# A nanobody interface with a YheU family protein

A tryptophan on a loop of the target, a YheU family protein from Saccharospirillum, is the most distinctive residue of this site. The starting nanobody gathers framework and CDR side chains around its ring and reaches across to the neighbouring helices and strands.

Target sequence: MIIPFERLERETLEQVIREWLMRQGEDWGVEEGSLESAIERARQALSDGRLVLYWDATEENLTLADPRTVPSDDEQESYE

Starting nanobody: QVQLQESGGGLVQAGGSLRLSCAASGRTFGIQGMGWFRQAPGKEREFVAAIWPLIEFLNYADSVKGRFTISRDNAKNTVYLQMNSLKPEDTAVYYCAAKVSINIYTLKTYWGQGTQVTVSS

Folding the sequences together gives this model.
Amino acid sequence: MIIPFERLERETLEQVIREWLMRQGEDWGVEEGSLESAIERARQALSDGRLVLYWDATEENLTLADPRTVPSDDEQESYE
Amino acid sequence: QVQLQESGGGLVQAGGSLRLSCAASGRTFGIQGMGWFRQAPGKEREFVAAIWPLIEFLNYADSVKGRFTISRDNAKNTVYLQMNSLKPEDTAVYYCAAKVSINIYTLKTYWGQGTQVTVSS
Repeated sequence: MIIPFERLERETLEQVIREWLMRQGEDWGVEEGSLESAIERARQALSDGRLVLYWDATEENLTLADPRTVPSDDEQESYE
Repeated sequence: QVQLQESGGGLVQAGGSLRLSCAASGRTFGIQGMGWFRQAPGKEREFVAAIWPLIEFLNYADSVKGRFTISRDNAKNTVYLQMNSLKPEDTAVYYCAAKVSINIYTLKTYWGQGTQVTVSS
């Protein structure tokens, strides 16, 4: 379920962003200084609609997602 | 499901420049990030640079920062690595990599076959 990111407190949204970034760049050399810049870039992407805040009812978890990859109610993509 | 083809490697003198290209094909719709890694003989593969188009973010290893620039074609299927002020220590096989979303939580990494860069002193 897509959630309006504006409803989250700033600190809470930042934590969701940090967790998402670490999954993206775990093996790709994300350094401490670049993480702050990446967080700001992710905030802009949310504002531009390039990313969405997604509530996963099954995992009971908030995450960022590419809106093109968010599962619909009627289907779920198969893993390859 | 994603194929990566590197090009632009070769032999260059120290202080010189090269531009690597990586073209992605196949199921490119889900690409979340692309980047470059390198492996010198007898060493582990190491991160060089990456680009994350959704957030317009670039990341570089400290050893190449200021000398290398990663960029992406507007068609978003090709990334480049501009390598300036090359040193003998930059000699390696350079690999293109792409992180592709297979579901909301899971990324899969695809690799190219590599292109040789040799920097002579």

Residues are numbered sequentially along each chain, without an antibody numbering scheme. All structures and effects described here come from computation, and none has been measured experimentally. Each trial mutates the parent sequence, meaning the best design so far, and is compared with it.

## The tryptophan loop and its surroundings

The first trial combines A50F and I55D in CDR2. The binder's A50 lies against target W28, while I55 rests among target W20, R41 and A42. The variant is a far poorer predicted binder, with no reliable bound structure. Phenylalanine may crowd the tryptophan, or aspartate may be costly to bury in a largely nonpolar patch.

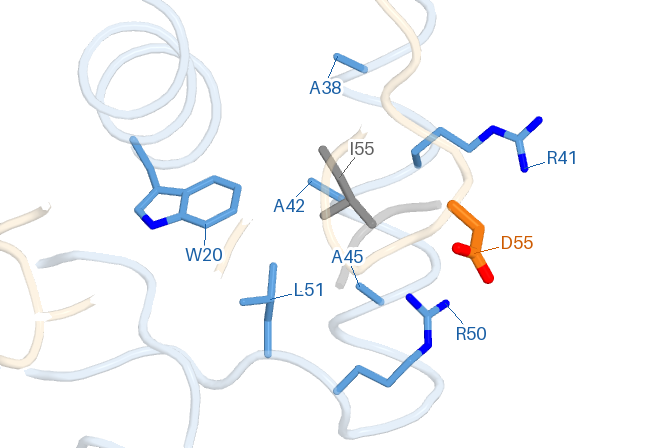
I55D laid onto the parent's pose, with the old side chain gray, the new one orange, and target residues including W20, R41 and A42 blue. In every panel, a dashed line is a polar contact in that particular model; the text goes by what most predictions agree on, which may be fewer bonds.

Q32R alters a CDR1 glutamine that hydrogen-bonds to target D66. This gives a better predicted binder, which becomes the parent sequence. The arginine forms a salt bridge with D66, and binder W52 gains contact with target V30. Pairing the carboxylate with a positive charge probably accounts for the improvement.

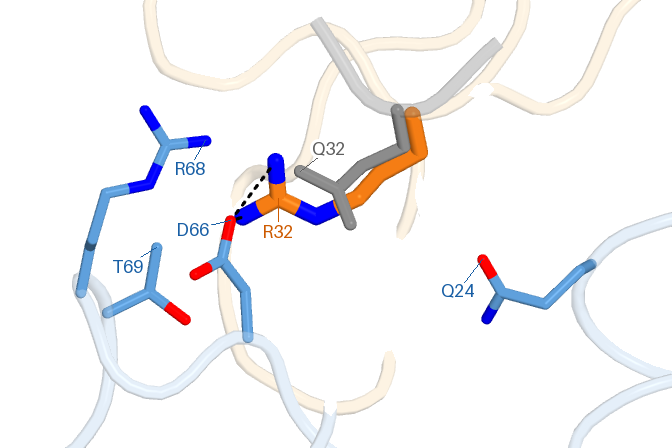
Q32R with target Q24, D66, R68 and T69.

In CDR3, K99R replaces a lysine that lies on target W28 and hydrogen-bonds to the backbone of target Q24 and E26. Predicted binding is about the same, so lysine stays. Arginine preserves these interactions and adds packing against Q24, suggesting that either long, basic side chain can serve the backbone carbonyls.

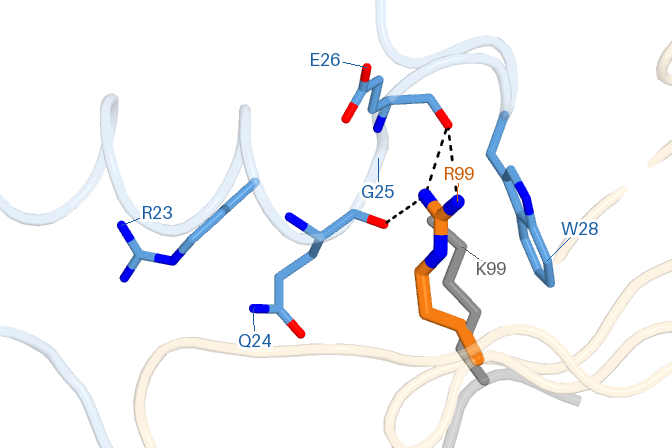
K99R with target Q24, E26 and W28.

The next trial pairs K99L, at that same lysine, with G33K, at a CDR1 glycine that only grazes target W28. The result is a poorer predicted binder. K33 hydrogen-bonds to target Q24 and meets W28, and binder R32 reaches the backbone of target W20 and R23. However, leucine cannot make the lysine's hydrogen bonds, and binder W52 loses its packing on target Q24, G25 and W28. These losses appear to outweigh the gains.

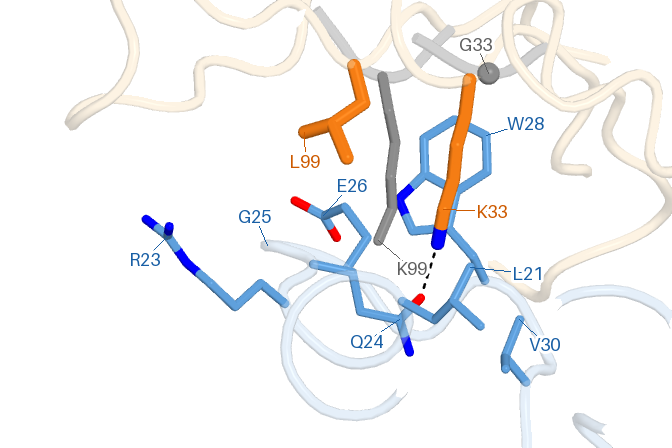
K99L and G33K with target Q24, G25, E26 and W28.

G35D and E56I are tried together. The binder's G35 sits just within reach of target W28, and its E56 lies against target R50 while making a backbone hydrogen bond to target R41. A far poorer predicted binder emerges, and its placement on the target is uncertain. Position 35 usually faces into a nanobody's tightly packed surface, where aspartate may not fit, although either mutation could be responsible.

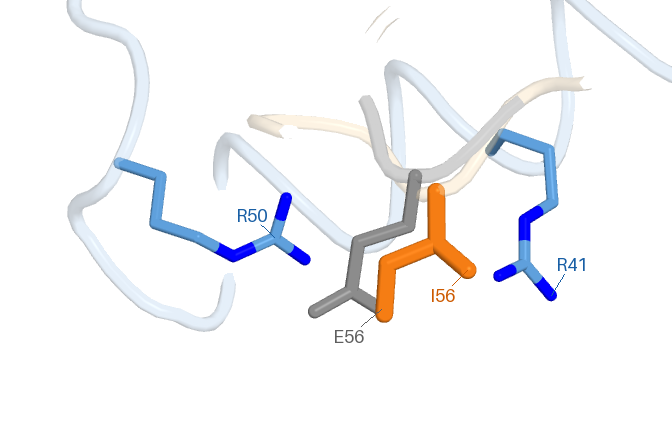
E56I superimposed on the parent's pose, near target R41 and R50.

L107I changes the branching of a CDR3 leucine that contacts target Q24. Even this conservative mutation makes a poorer predicted binder. Isoleucine still touches Q24, but the backbone hydrogen bond from binder E56 to target R41 disappears. The local contacts offer no clear explanation.

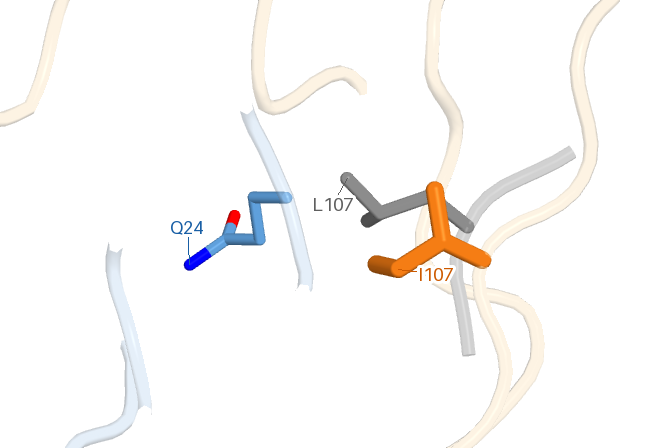
L107I beside target Q24.

## CDR2 and the helical face

The binder's F57 covers S37, A38 and R41 on a target helix. With F57V, the nanobody is a poorer predicted binder. Valine keeps A38 and R41 but no longer reaches S37. Binder E56 also leaves target R50, and binder N59 loses its hydrogen bonds to the backbone of target W28 and G29. The broad ring therefore seems to help seat the surrounding loop.

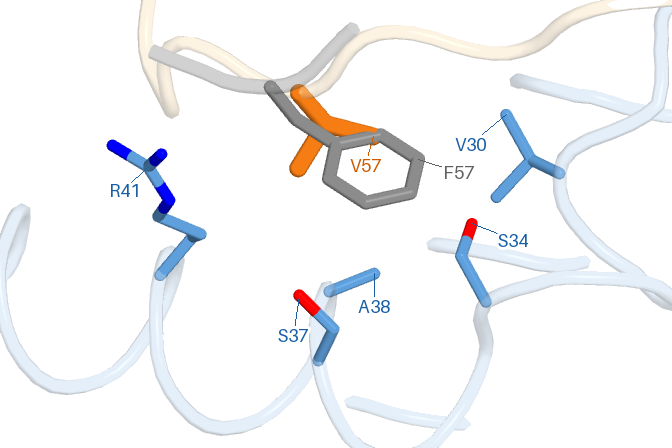
F57V with target S37, A38 and R41.

W52L and A97F move aromatic bulk from CDR2 to CDR3. Binder W52 spans target Q24, G25, W28 and V30, while A97 touches W28. The pair yields a far poorer predicted binder. Leucine retains only Q24 and W28, F97 contacts W28 as alanine did, and binder K99 loses its hydrogen bond to Q24. Reduced coverage at 52 and crowding at 97 are both plausible causes.

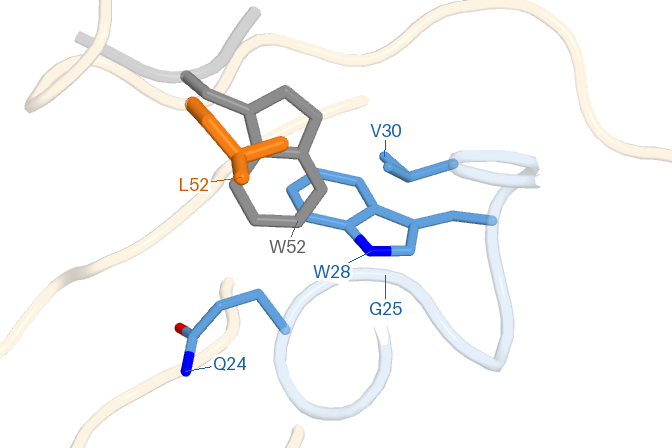
W52L with target Q24, G25, W28 and V30.

R32K shortens the binder's salt-bridge partner for target D66, and I55L reshapes the side chain lying among target W20, R41 and A42. This combination is a poorer predicted binder. Lysine maintains the salt bridge, but target R41 loses contact with binder positions 55 and 57 and its hydrogen bond to binder E56. The pattern suggests that leucine fits the helix less well, though a cost from lysine cannot be excluded.

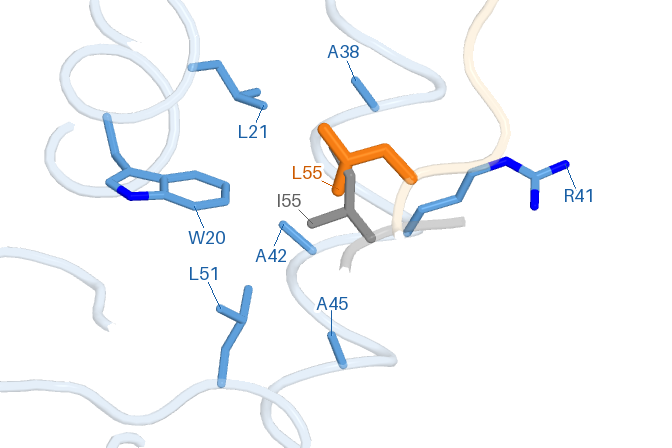
I55L with target W20, R41, A42 and L51.

Another trial joins L54I to N59I. Binder L54 contacts target L51 and D66 and makes a backbone hydrogen bond to target R50, whereas N59 hydrogen-bonds to the backbone of target W28 and G29. Relative to the parent sequence, the variant is a poorer predicted binder. I54 keeps the leucine's contacts, but I59 trades hydrogen bonds for packing on target G29 and V30. An exposed backbone probably suits an amide better than a hydrocarbon.

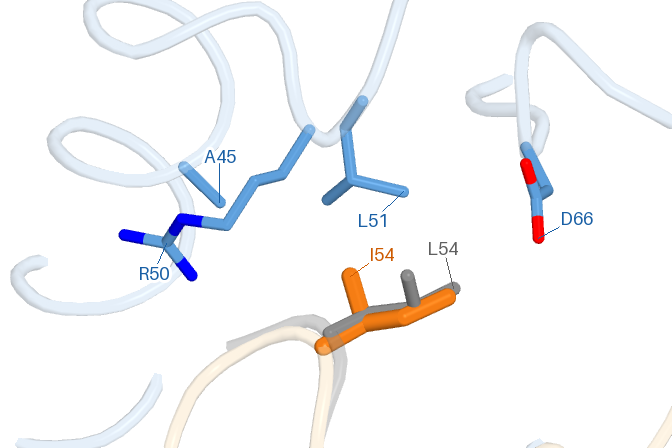
L54I with target R50, L51 and D66.

L54Y puts a ring in place of that leucine beside target L51 and D66, and T109L alters a CDR3 threonine at the fringe of target W28. Together they make a far poorer predicted binder, for which no dependable complex is obtained. Tyrosine may be too large for the leucine's space, but its effect is not separated from that of T109L.

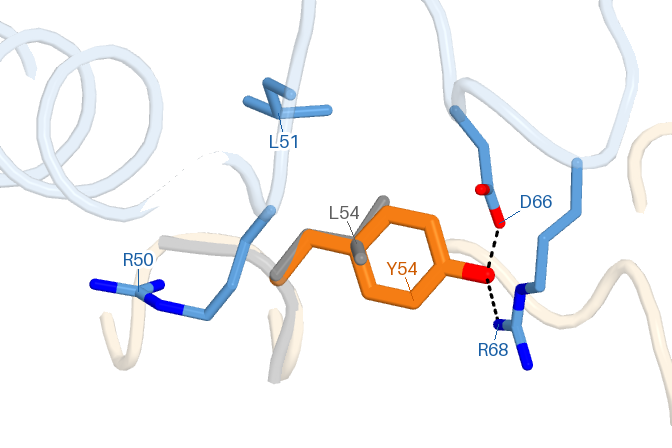
L54Y with target R50, L51, D66 and R68.

L54W revisits the same leucine, accompanied by K99V at the binder lysine that hydrogen-bonds to target Q24 and E26. Here too the nanobody is a far poorer predicted binder and lacks a credible binding mode. Tryptophan could overfill position 54, and valine has neither the reach nor the donor group of lysine.

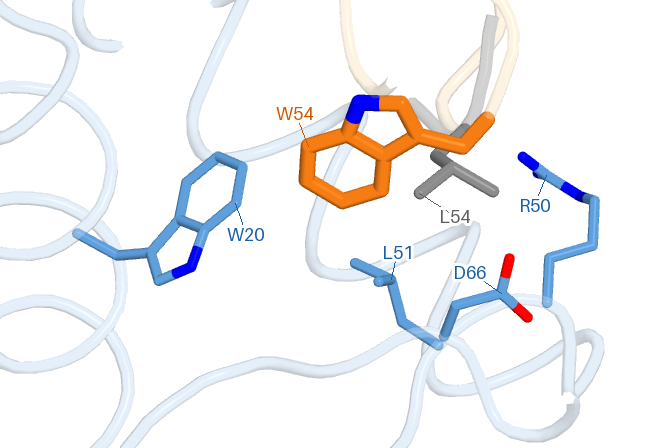
L54W with target W20, R50, L51 and D66.

P53T removes a CDR2 proline that brushes target R50, while I55R replaces the isoleucine next to target W20, R41 and A42. What results is a far poorer predicted binder whose position cannot be modelled with confidence. Arginine would bring positive charge close to target R41 and R50, and losing proline may loosen the loop.

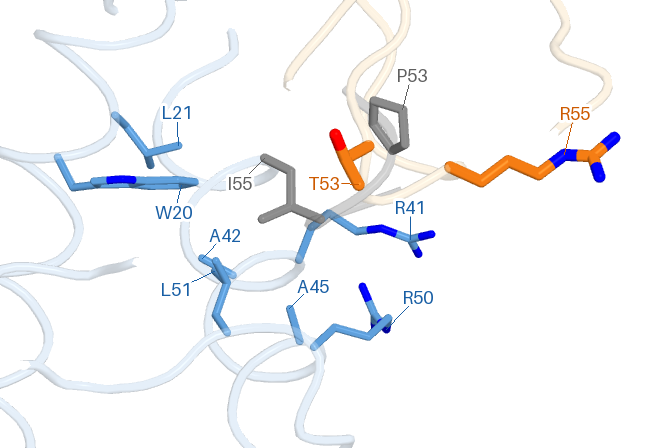
I55R and P53T overlaid on the parent's pose, with target W20, R41, A42 and R50.

## CDR1, CDR3 and the margins of the site

G33I adds a side chain to the binder glycine bordering target W28, and I104L alters a CDR3 residue resting on target Y54 and D56. The double mutant is a better predicted binder and takes over as the parent sequence. L104 retains both contacts, while I33 packs against target Q24 and W28. Binder W52 exchanges W28 for target L21, and binder L54 and E56 lose some contact. Filling the space beside W28 is a likely benefit, but neither mutation is tested alone.

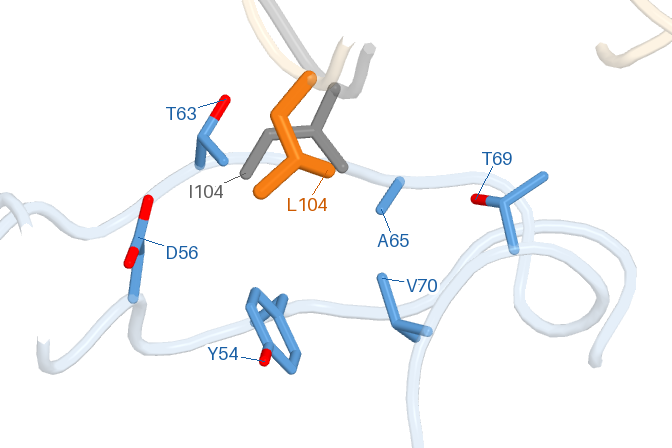
I104L with target Y54, D56, T63 and A65.

I33Y enlarges the new isoleucine, which lies against target Q24 and W28. This single mutation produces a far poorer predicted binder. Tyrosine touches the same residues, but binder K99 loses its hydrogen bond to the Q24 backbone and gains a salt bridge with target D27. The ring may be too bulky for the space, pushing the lysine aside.

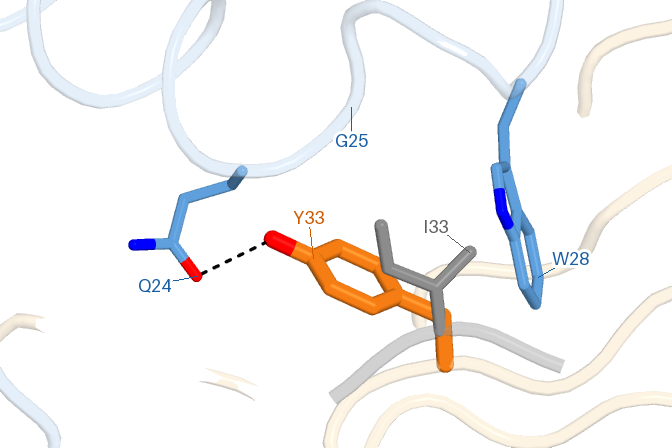
I33Y with target Q24, G25 and W28.

K99R returns, now with T109D. Binder K99 still hydrogen-bonds to the backbone of target Q24 and E26, and T109 has only marginal contact with target W28. The outcome is a better predicted binder, and both mutations enter the parent sequence. R99 keeps the lysine's interactions, while D109 packs on W28 and hydrogen-bonds to it, presumably through the indole NH. The earlier neutrality of K99R points toward aspartate, although that comparison used a different parent and the two charges may cooperate.

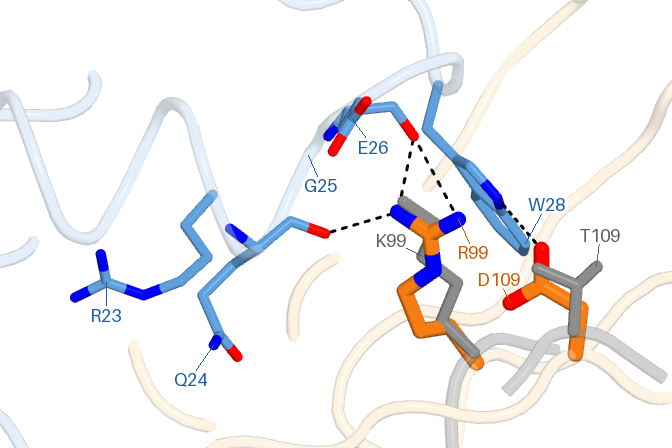
K99R and T109D with target Q24, E26 and W28.

S101Q lengthens a CDR3 serine that has no persistent contact with the target. The variant is neither a better nor a poorer predicted binder, and serine is retained. Glutamine just skims target Q24, apparently too lightly to matter.

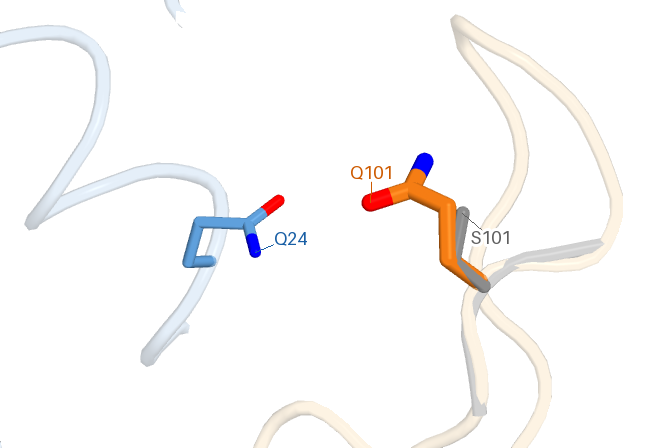
S101Q near target Q24.

E56L changes a binder glutamate that by now scarcely reaches target R41 and R50, and I102T changes a CDR3 residue with no stable target contact. Predicted binding is essentially unchanged, and the parent sequence stands. L56 packs on R50 and restores the backbone hydrogen bond to R41, while T102 stays clear of the target. Both positions appear tolerant, unless their effects cancel.

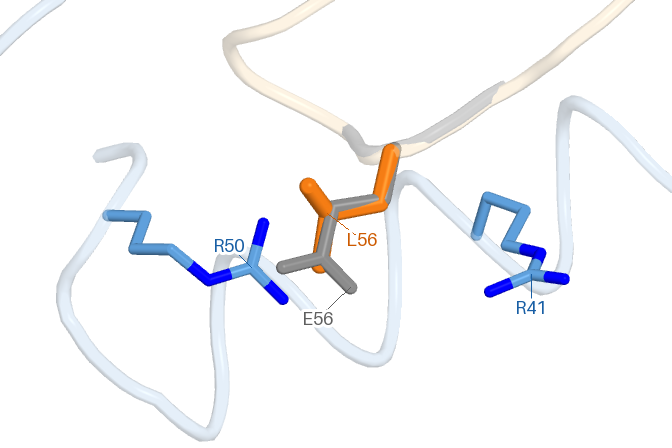
E56L with target R41 and R50.

## What the target asks of a binder

The best design carries Q32R, G33I, K99R, I104L and T109D. It is a far better predicted binder than the starting nanobody, and its interface is modelled with confidence.

Final nanobody: QVQLQESGGGLVQAGGSLRLSCAASGRTFGIRIMGWFRQAPGKEREFVAAIWPLIEFLNYADSVKGRFTISRDNAKNTVYLQMNSLKPEDTAVYYCAARVSINLYTLKDYWGQGTQVTVSS

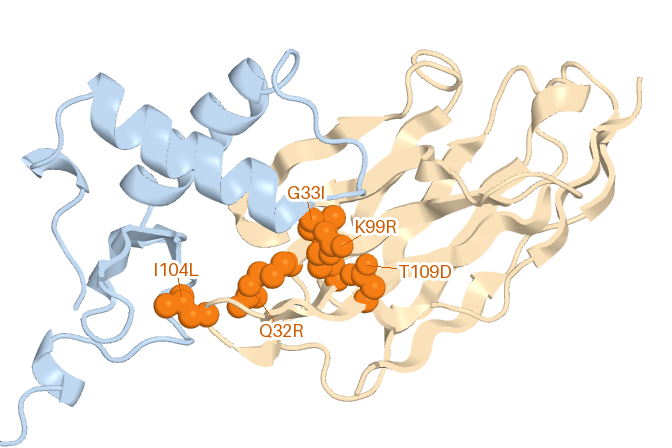
The final complex, with the target pale blue, the binder pale orange, and side chains that differ from the start as orange spheres.

The predictions favor enclosing target W28 with binder F37, F47 and I33, alongside small residues at 35, 50 and 97 and a hydrogen-bond acceptor such as D109. The backbone of this target loop calls for polar partners, namely lysine or arginine at binder position 99 and asparagine at 59.

On the helical face, the models favor the binder's broad W52 and F57 rings and its aliphatic L54 and I55. Along the strands and adjoining loop, binder R32 complements target D66, L104 lies on target Y54, and Y105 hydrogen-bonds to target D56 and N61. Binder positions 56, 101 and 102 seem to allow more freedom.

The predictions disfavor tyrosine at binder position 33, valine at 57 and isoleucine in place of L107. From paired mutations, and so with less certainty, they also argue against rings at 50, 54 and 97, charge at 55, aspartate at 35, and nonpolar replacements at 59 and 99.